A protein that binds single-stranded DNA poses a mixed chemical problem for a binder. On this one, from Clostridiaceae, the site combines hydrophobic and aromatic side chains with lysines, arginines and a few acids. A partner has to cover the greasy patches while accommodating the charges around them. All structures and outcomes here were computed, with no affinity ever measured.

Target sequence: MNKVLLIGRIVKTPELRHTTEKNIPYLKFILAVDREFKNINKDKETDFIQIALWGRIAESLVEHLEKGRLINVIGRLKVGSYEIQEGERKYYAEIIAEQINFLDFKKEEKTN

Starting minibinder: GNEYEETERALAKFFDSDNPELDRVFMGGEGIKALRELKELLRKNGYSPKEVEIIEDFYINFWRPELLAELNQ

Structure prediction before any mutation:
Amino acid sequence: MNKVLLIGRIVKTPELRHTTEKNIPYLKFILAVDREFKNINKDKETDFIQIALWGRIAESLVEHLEKGRLINVIGRLKVGSYEIQEGERKYYAEIIAEQINFLDFKKEEKTN
Amino acid sequence: GNEYEETERALAKFFDSDNPELDRVFMGGEGIKALRELKELLRKNGYSPKEVEIIEDFYINFWRPELLAELNQ
């Protein structure tokens, strides 16, 4: 089983993109997830987690995925890598979103 | 200070900002030149050298790791 459950805020509004060969829609954004505190210290720690969204769900949600929205993300952990040079690889982690729920109300009208 | 705390503060500062030019480059910039543009725009917009380094490292190592492969081709 590979399942991740997150609640957090979108830090920057994503753009819809498409793959070059198969023209598959996708988008990526960063979710800010605050850690809980047990002590009275006021130091806050935030995890910045990469979320990827693929296919029709990306097309459907892109106009709603705005900076500051509070969302629930249900997905799976993916570990990717890129070859930096021969024999060396860089590893990264991202969440492949399978479901997104909006937890706030979109009340403001923004013109840009 | 604590390196992790400095990193979190720099990223929080950047992600809390509303700068359309920075956002366009960070979210939608093309290829390796986006990295250079990001660095220049950060300096222009009042980010310290340390903050620029932190955000650039995040960009290339976490957000756009494929750009490292392009540099080394």

The 73-residue binder initially met the target through helices 1, 2 and 4 and nearby loops. A script chose the substitutions, and each design was built from and compared with the best so far, called the parent.

## Design 1: E5R and F15V

In the binder's helix 1, Glu5 sat near the target's like-charged Asp43. Phe15 lay against target Val11, Lys12, Ile30 and Phe48, and its backbone hydrogen-bonded to Lys67. With E5R and F15V, predicted affinity fell. No reliable placement of the binder emerged. Valine may have been too short for the hydrophobic patch, though either substitution could have been responsible.

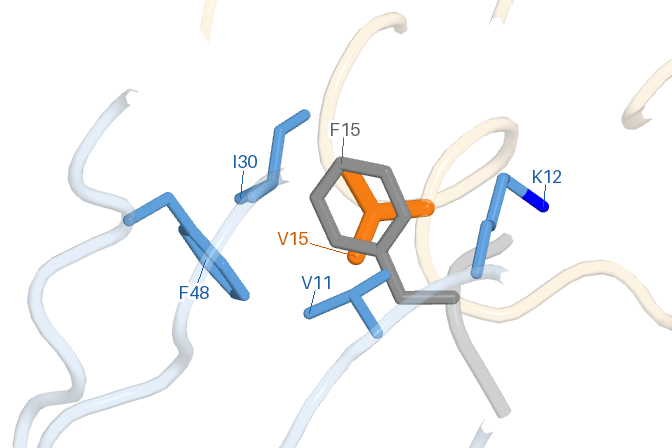
F15V beside target Val11, Lys12, Ile30 and Phe48, with the old side chain gray, the new one orange and target residues blue. In every panel, a dashed line is a polar contact in that particular model; the text follows the consensus of the predictions, so the two can differ.

## Design 2: F15K and N72H

F15K replaced the same ring, while N72H changed a helix 4 residue that touched target Ile84 and Gln85 and hydrogen-bonded to the Ile84 backbone. The pair was predicted to bind worse, and its position was uncertain. Lysine plausibly suited neither the greasy patch nor the target lysines beside it, but its effect was not isolated.

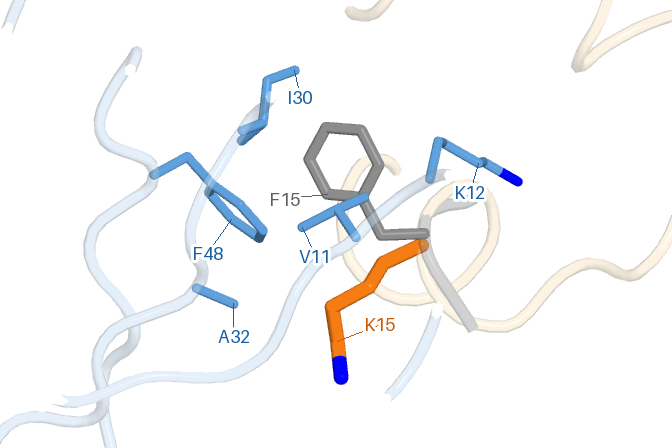
F15K with target Val11, Lys12, Ile30, Ala32 and Phe48.

## Design 3: W63V

The binder's Trp63, in helix 4, rested on target Lys28, Phe29, Ile30 and Gln50, with a backbone hydrogen bond to Lys28. W63V left predicted binding essentially unchanged, and the parent stayed. Valine made only a backbone hydrogen bond to Gln50, and binder Phe26 lost touch with Ile30. Despite its broad footprint, the tryptophan apparently contributed little net benefit.

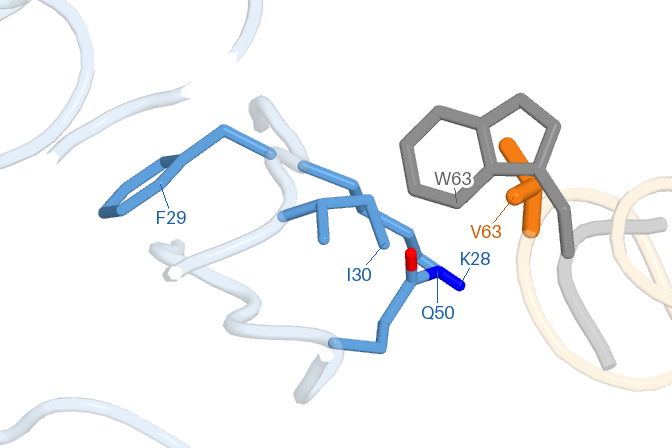
W63V with target Lys28, Phe29, Ile30 and Gln50.

## Design 4: G29W

Gly29, in a binder loop, only grazed the target's Arg17. With G29W, predicted affinity rose, and this design became the parent. Tryptophan lay against target Glu15, Arg17, Tyr26 and Lys28 and hydrogen-bonded to the Glu15 backbone, although binder Met27 lost its backbone bond to Arg17. A broad ring can cover the hydrocarbon stems of charged side chains, which probably helped here.

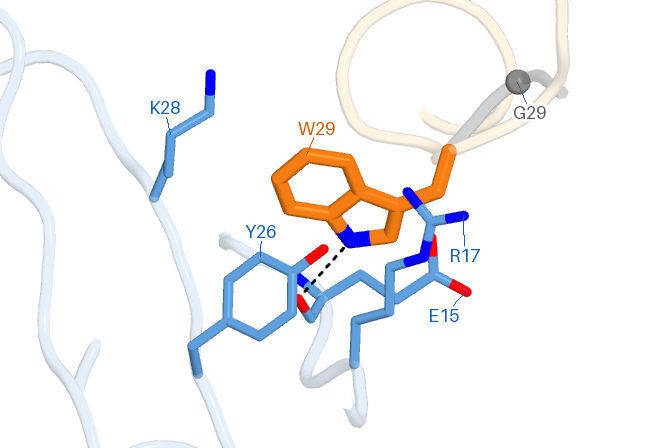
G29W with target Glu15, Arg17, Tyr26 and Lys28, the old binder laid onto the new pose.

## Design 5: E8P and D18L

Glu8, in the binder's helix 1, touched target Glu45 and hydrogen-bonded to the Thr46 backbone. Loop residue Asp18 by now only brushed target Lys67. Combining E8P and D18L made the modelled interaction much weaker, with no dependable docking. Proline may have disturbed the helix, while leucine removed a negative charge near a lysine.

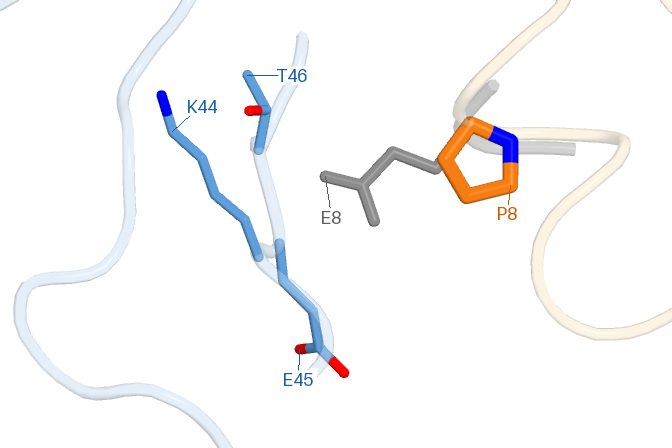
E8P with target Lys44, Glu45 and Thr46.

## Design 6: E8Q and D23E

E8Q swapped the acid beside target Glu45 and Thr46 for an amide. D23E lengthened a helix 2 residue that leaned on target Lys12 and formed a salt bridge with it. Predicted binding was greatly reduced. The binder found no convincing position, so contacts could not explain why two such conservative changes cost so much.

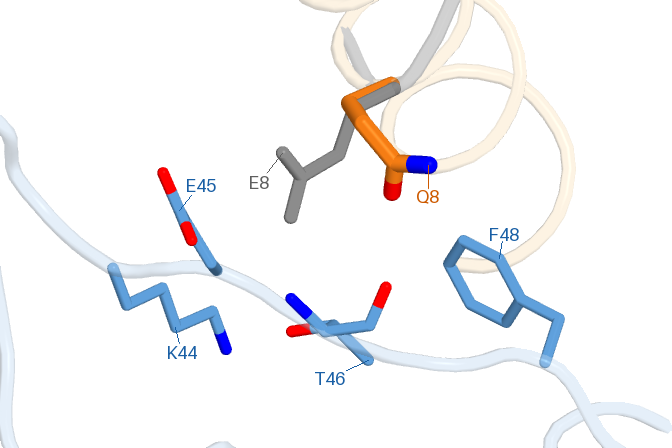
E8Q with target Lys44, Glu45, Thr46 and Phe48, the variant laid onto the earlier design's pose.

## Design 7: E8F and F15H

E8F put a ring in place of the binder's hydrogen-bonding partner for target Thr46, and F15H changed the ring lying on Val11, Lys12, Ile30 and Phe48. Predicted affinity fell steeply, and the complex could not be modelled with confidence. Phenylalanine's side chain cannot make that hydrogen bond, and histidine is smaller and more polar than the ring it replaced. Either could have mattered.

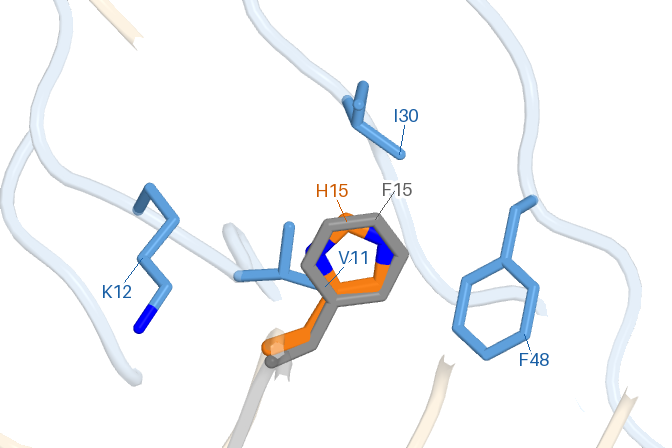
F15H with target Val11, Lys12, Ile30 and Phe48, the variant laid onto the earlier design's pose.

## Design 8: E8R and D23R

These substitutions reversed the charges of binder Glu8, next to target Glu45 and Thr46, and Asp23, the salt-bridge partner of target Lys12. The design was predicted to bind far worse. Its placement was unreliable, but repulsion between the new Arg23 and that lysine was one plausible cause.

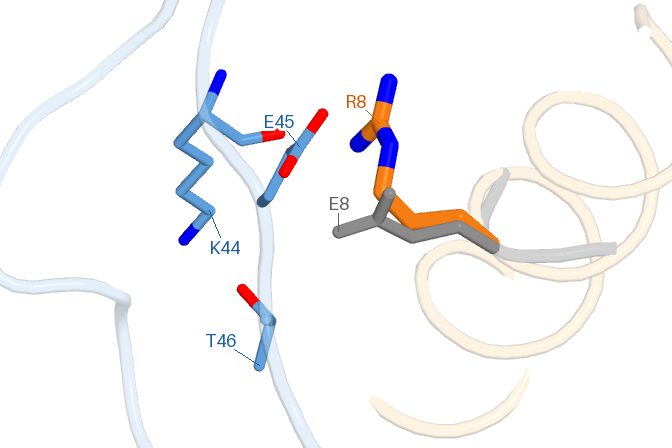
E8R with target Lys44, Glu45 and Thr46, the variant laid onto the earlier design's pose.

## Design 9: E8Q and A12K

E8Q again altered the contact with target Glu45 and Thr46, this time alongside A12K, one helical turn away, where alanine scarcely reached target Phe48. The modelled interaction got stronger, and both substitutions were carried forward.

Gln8 kept the bond to the Thr46 backbone, and the binder's new Lys12 hydrogen-bonded to Thr46 and the Lys44 backbone. Binder Tyr4 gained contact with Glu45, though Ser17, Trp29 and Trp63 lost hydrogen bonds. Extra polar contacts and less negative charge near Glu45 may both have helped. Since Gln8 was tolerated here, D23E became the likelier culprit in design 6.

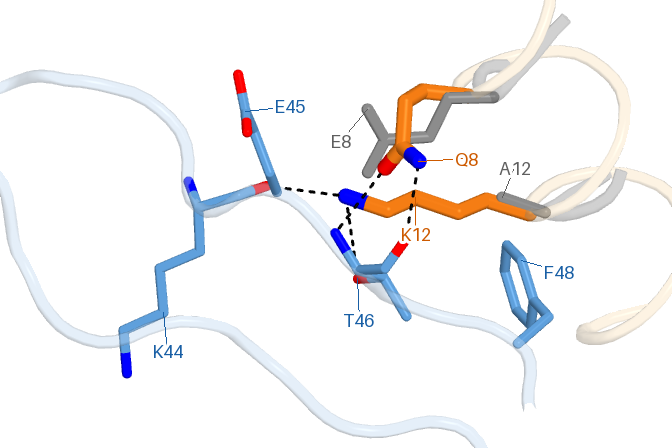
E8Q and A12K with target Lys44, Glu45, Thr46 and Phe48.

## Design 10: Q8F and K12Y

Q8F and K12Y placed aromatics at the two binder positions that hydrogen-bonded to target Thr46 and Lys44. Together they were predicted to diminish binding sharply. Phe8 hardly reached Thr46 and Phe48, while Tyr12 merely rested against Lys44. The lost hydrogen bonds probably outweighed a new salt bridge between binder Arg9 and target Asp43.

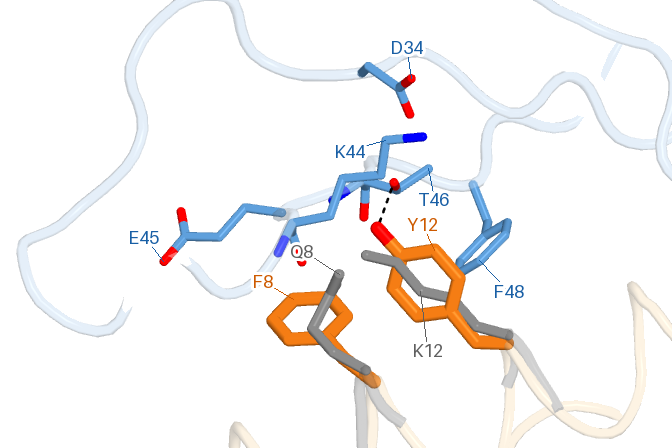
K12Y and Q8F with target Asp34, Lys44, Glu45, Thr46 and Phe48.

## Design 11: G28Y and W29Q

In the binder's loop, Gly28 skimmed target Glu15, while Trp29 covered Glu15, Arg17 and Lys28. After G28Y and W29Q, predicted binding was much reduced. Tyr28 touched Glu15, but Gln29 held no lasting contact, and binder Lys12 lost its bond to target Lys44. A ring one position earlier apparently could not stand in for tryptophan, although losing glycine's flexibility may also have hurt.

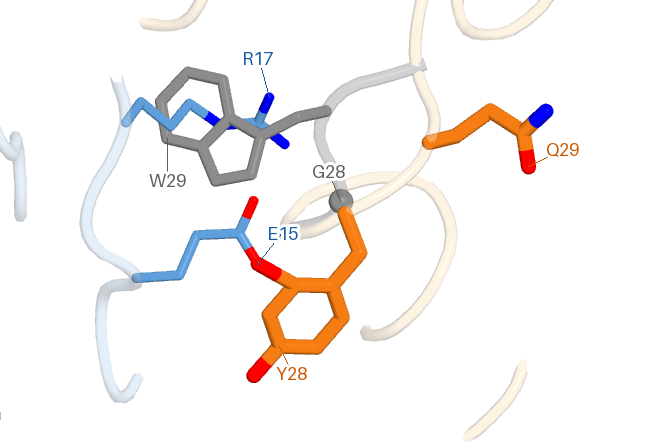
W29Q and G28Y with target Glu15 and Arg17, the old binder laid onto the new pose.

## Design 12: N2S and R64A

Neither binder Asn2, near the N-terminus, nor Arg64, in helix 4, made persistent contact with the target, though Arg64 had started out near the like-charged Arg17. With N2S and R64A, predicted affinity rose substantially, giving a new parent.

The binder shifted. Ala64 settled against target Tyr82 and Tyr92, binder Ile60 reached Tyr82, and Met27 met target Phe29. Binder Trp29 gained a backbone bond to Arg17, while Trp63 left Phe29, Ile30 and Gln50. Ser2 still made no steady contact. Removing a long, positive side chain probably let helix 4 sit better, although R64A was never tested alone.

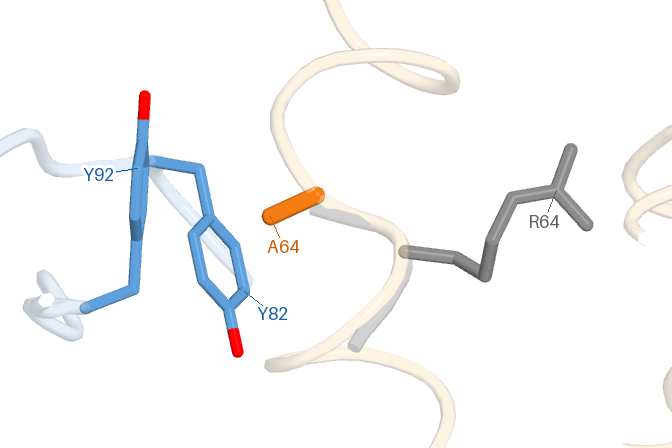
R64A with target Tyr82 and Tyr92, the old binder laid onto the new pose.

## Design 13: S17W and D23E

The backbone of binder Ser17, in a loop, hydrogen-bonded to target Lys12 and Lys67, and Asp23 formed its salt bridge with that same Lys12. S17W with D23E made the modelled interaction far weaker. Trp17 lay against the target's Lys12 and kept that bond but lost the one to Lys67. Glu23 made only glancing contact, and binder Phe14 and Phe15 lost their hold on Lys12. The cluster around this lysine seemed to depend on precise geometry as well as charge.

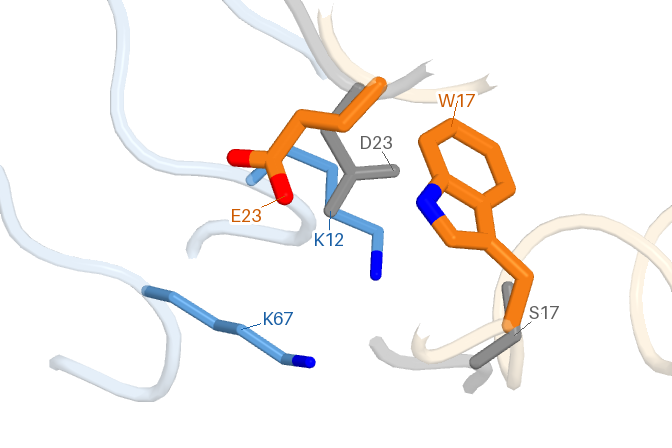
S17W and D23E with target Lys12 and Lys67.

## Design 14: F62Q

Since the shift, the binder's Phe62 in helix 4 had covered target Lys28, Phe29, Ile30 and Gln50, with a backbone hydrogen bond to Lys28. F62Q was predicted to bind worse. Glutamine retained that bond but lay only against Ile30 and Gln50, and neighboring Asn61 lost its hydrogen bonds to target Gln50 and Tyr91. A flat, nonpolar ring probably filled this spot better than a flexible amide.

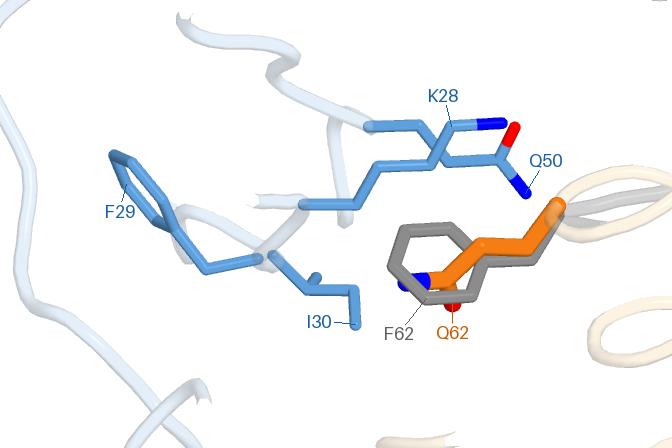
F62Q with target Lys28, Phe29, Ile30 and Gln50.

## Design 15: F15W and D16T

F15W enlarged the binder's ring on target Val11, Lys12, Ile30 and Phe48, and D16T changed its helix 1 neighbor. Both old residues hydrogen-bonded to target Lys67 through their backbones. Predicted affinity fell a long way. Trp15 reached the same patch, but both bonds to Lys67 disappeared, as did the contacts of binder Tyr4 with Glu45 and Phe58 with Phe48. The larger ring, or threonine's poor fit to helices, may have nudged helix 1 out of place.

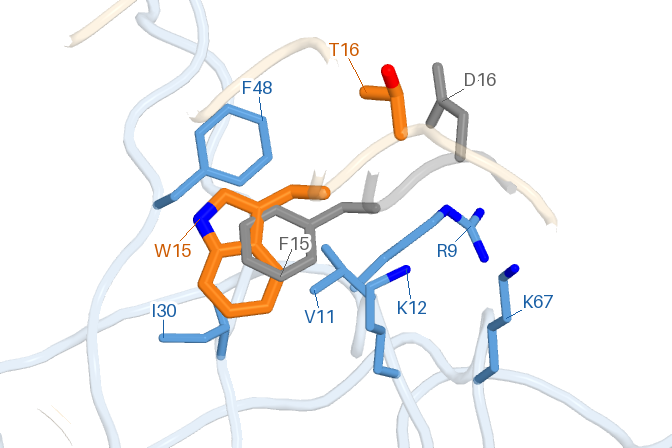
F15W and D16T with target Arg9, Val11, Lys12, Ile30, Phe48 and Lys67.

## Design 16: F62H and A64W

F62H altered the binder's ring over target Lys28, Phe29, Ile30 and Gln50, while A64W added bulk against Tyr82 and Tyr92. The pair was predicted to diminish binding greatly. Both new residues kept the old partners, and His62 even added a hydrogen bond to Gln50, so their own contacts did not explain the result. Binder Ile60 left Tyr82, however, and Asn61 and Asp16 lost bonds to Gln50 and Lys67, suggesting a wider disturbance.

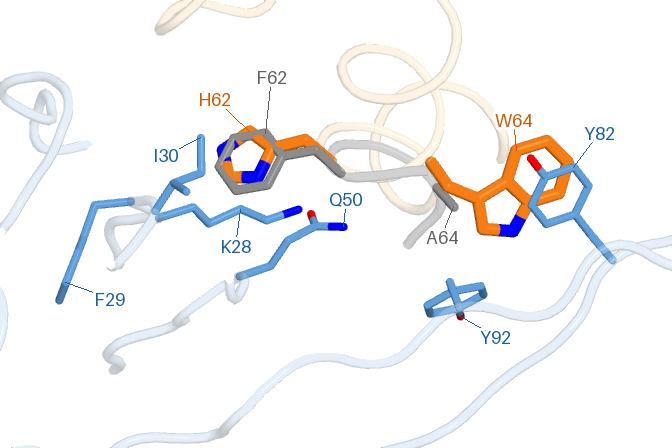
F62H and A64W with target Lys28, Phe29, Ile30, Gln50, Tyr82 and Tyr92.

## Design 17: M27Y and A64S

Met27, in the binder's helix 2, nestled against target Lys12, Pro14 and Phe29, and Ala64 sat against Tyr82 and Tyr92. With M27Y and A64S, predicted binding was strongly reduced. Ser64 still touched both tyrosines. Tyr27 gained a backbone bond to target Arg17 but gave up Pro14 and Phe29, and binder Phe15 and Asp16 lost their bonds to Lys67. A rigid ring may have fitted less well than flexible methionine, though serine's polarity could also have contributed.

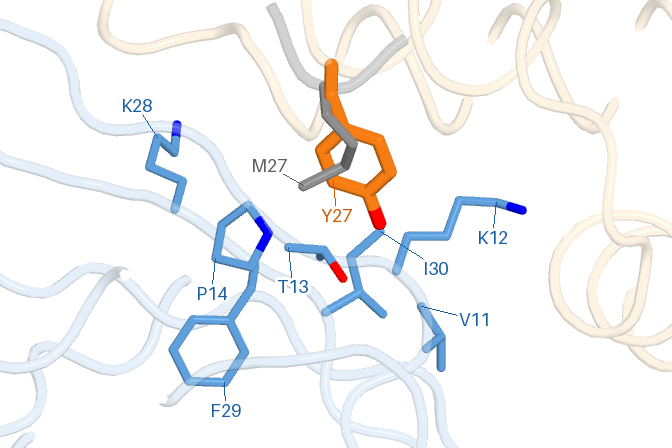
M27Y with target Val11, Lys12, Thr13, Pro14, Lys28, Phe29 and Ile30.

## What this target wants

Design 12 was the best overall, carrying N2S, E8Q, A12K, G29W and R64A. Its interface was modelled with confidence, and it was predicted to bind far better than the start.

Final sequence: GSEYEETQRALKKFFDSDNPELDRVFMGWEGIKALRELKELLRKNGYSPKEVEIIEDFYINFWAPELLAELNQ

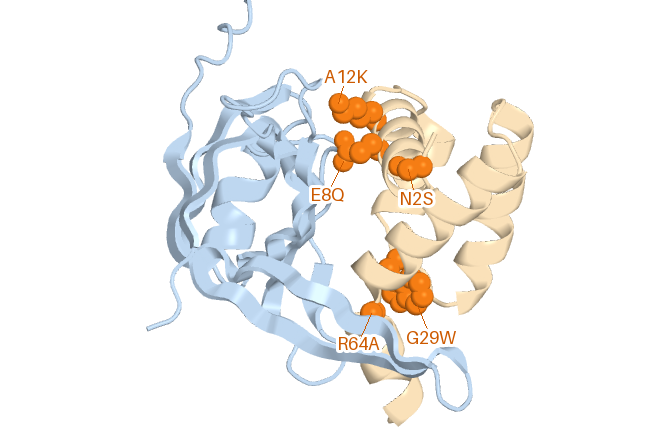
The whole final complex, with the target pale blue, the binder pale orange and side chains that differ from the start as orange spheres.

The predictions favored a hydrophobic center, with binder Phe15 on target Val11, Ile30 and Phe48, Phe62 across Lys28 to Ile30, and flexible Met27 against Pro14 and Phe29. Around the target's Lys12 and Lys67, they favored keeping the short Asp23 and the backbone hydrogen bonds of binder residues 14 to 17.

At the edges, the preferred binder residues were polar Gln8 and Lys12 facing the target's Lys44 to Thr46 stretch, tryptophan at 29 near Arg17, and small, nonpolar Ala64 against Tyr82 and Tyr92. Position 63 tolerated valine, at least before the binder shifted.

The changes to avoid, by these predictions, were replacing Phe15, putting polar residues at 62, lengthening or reversing the acid at 23, and placing rings at 8 and 12 or bulk at 64. Only G29W, W63V and F62Q were tested singly, so the other preferences remained inferences from paired substitutions.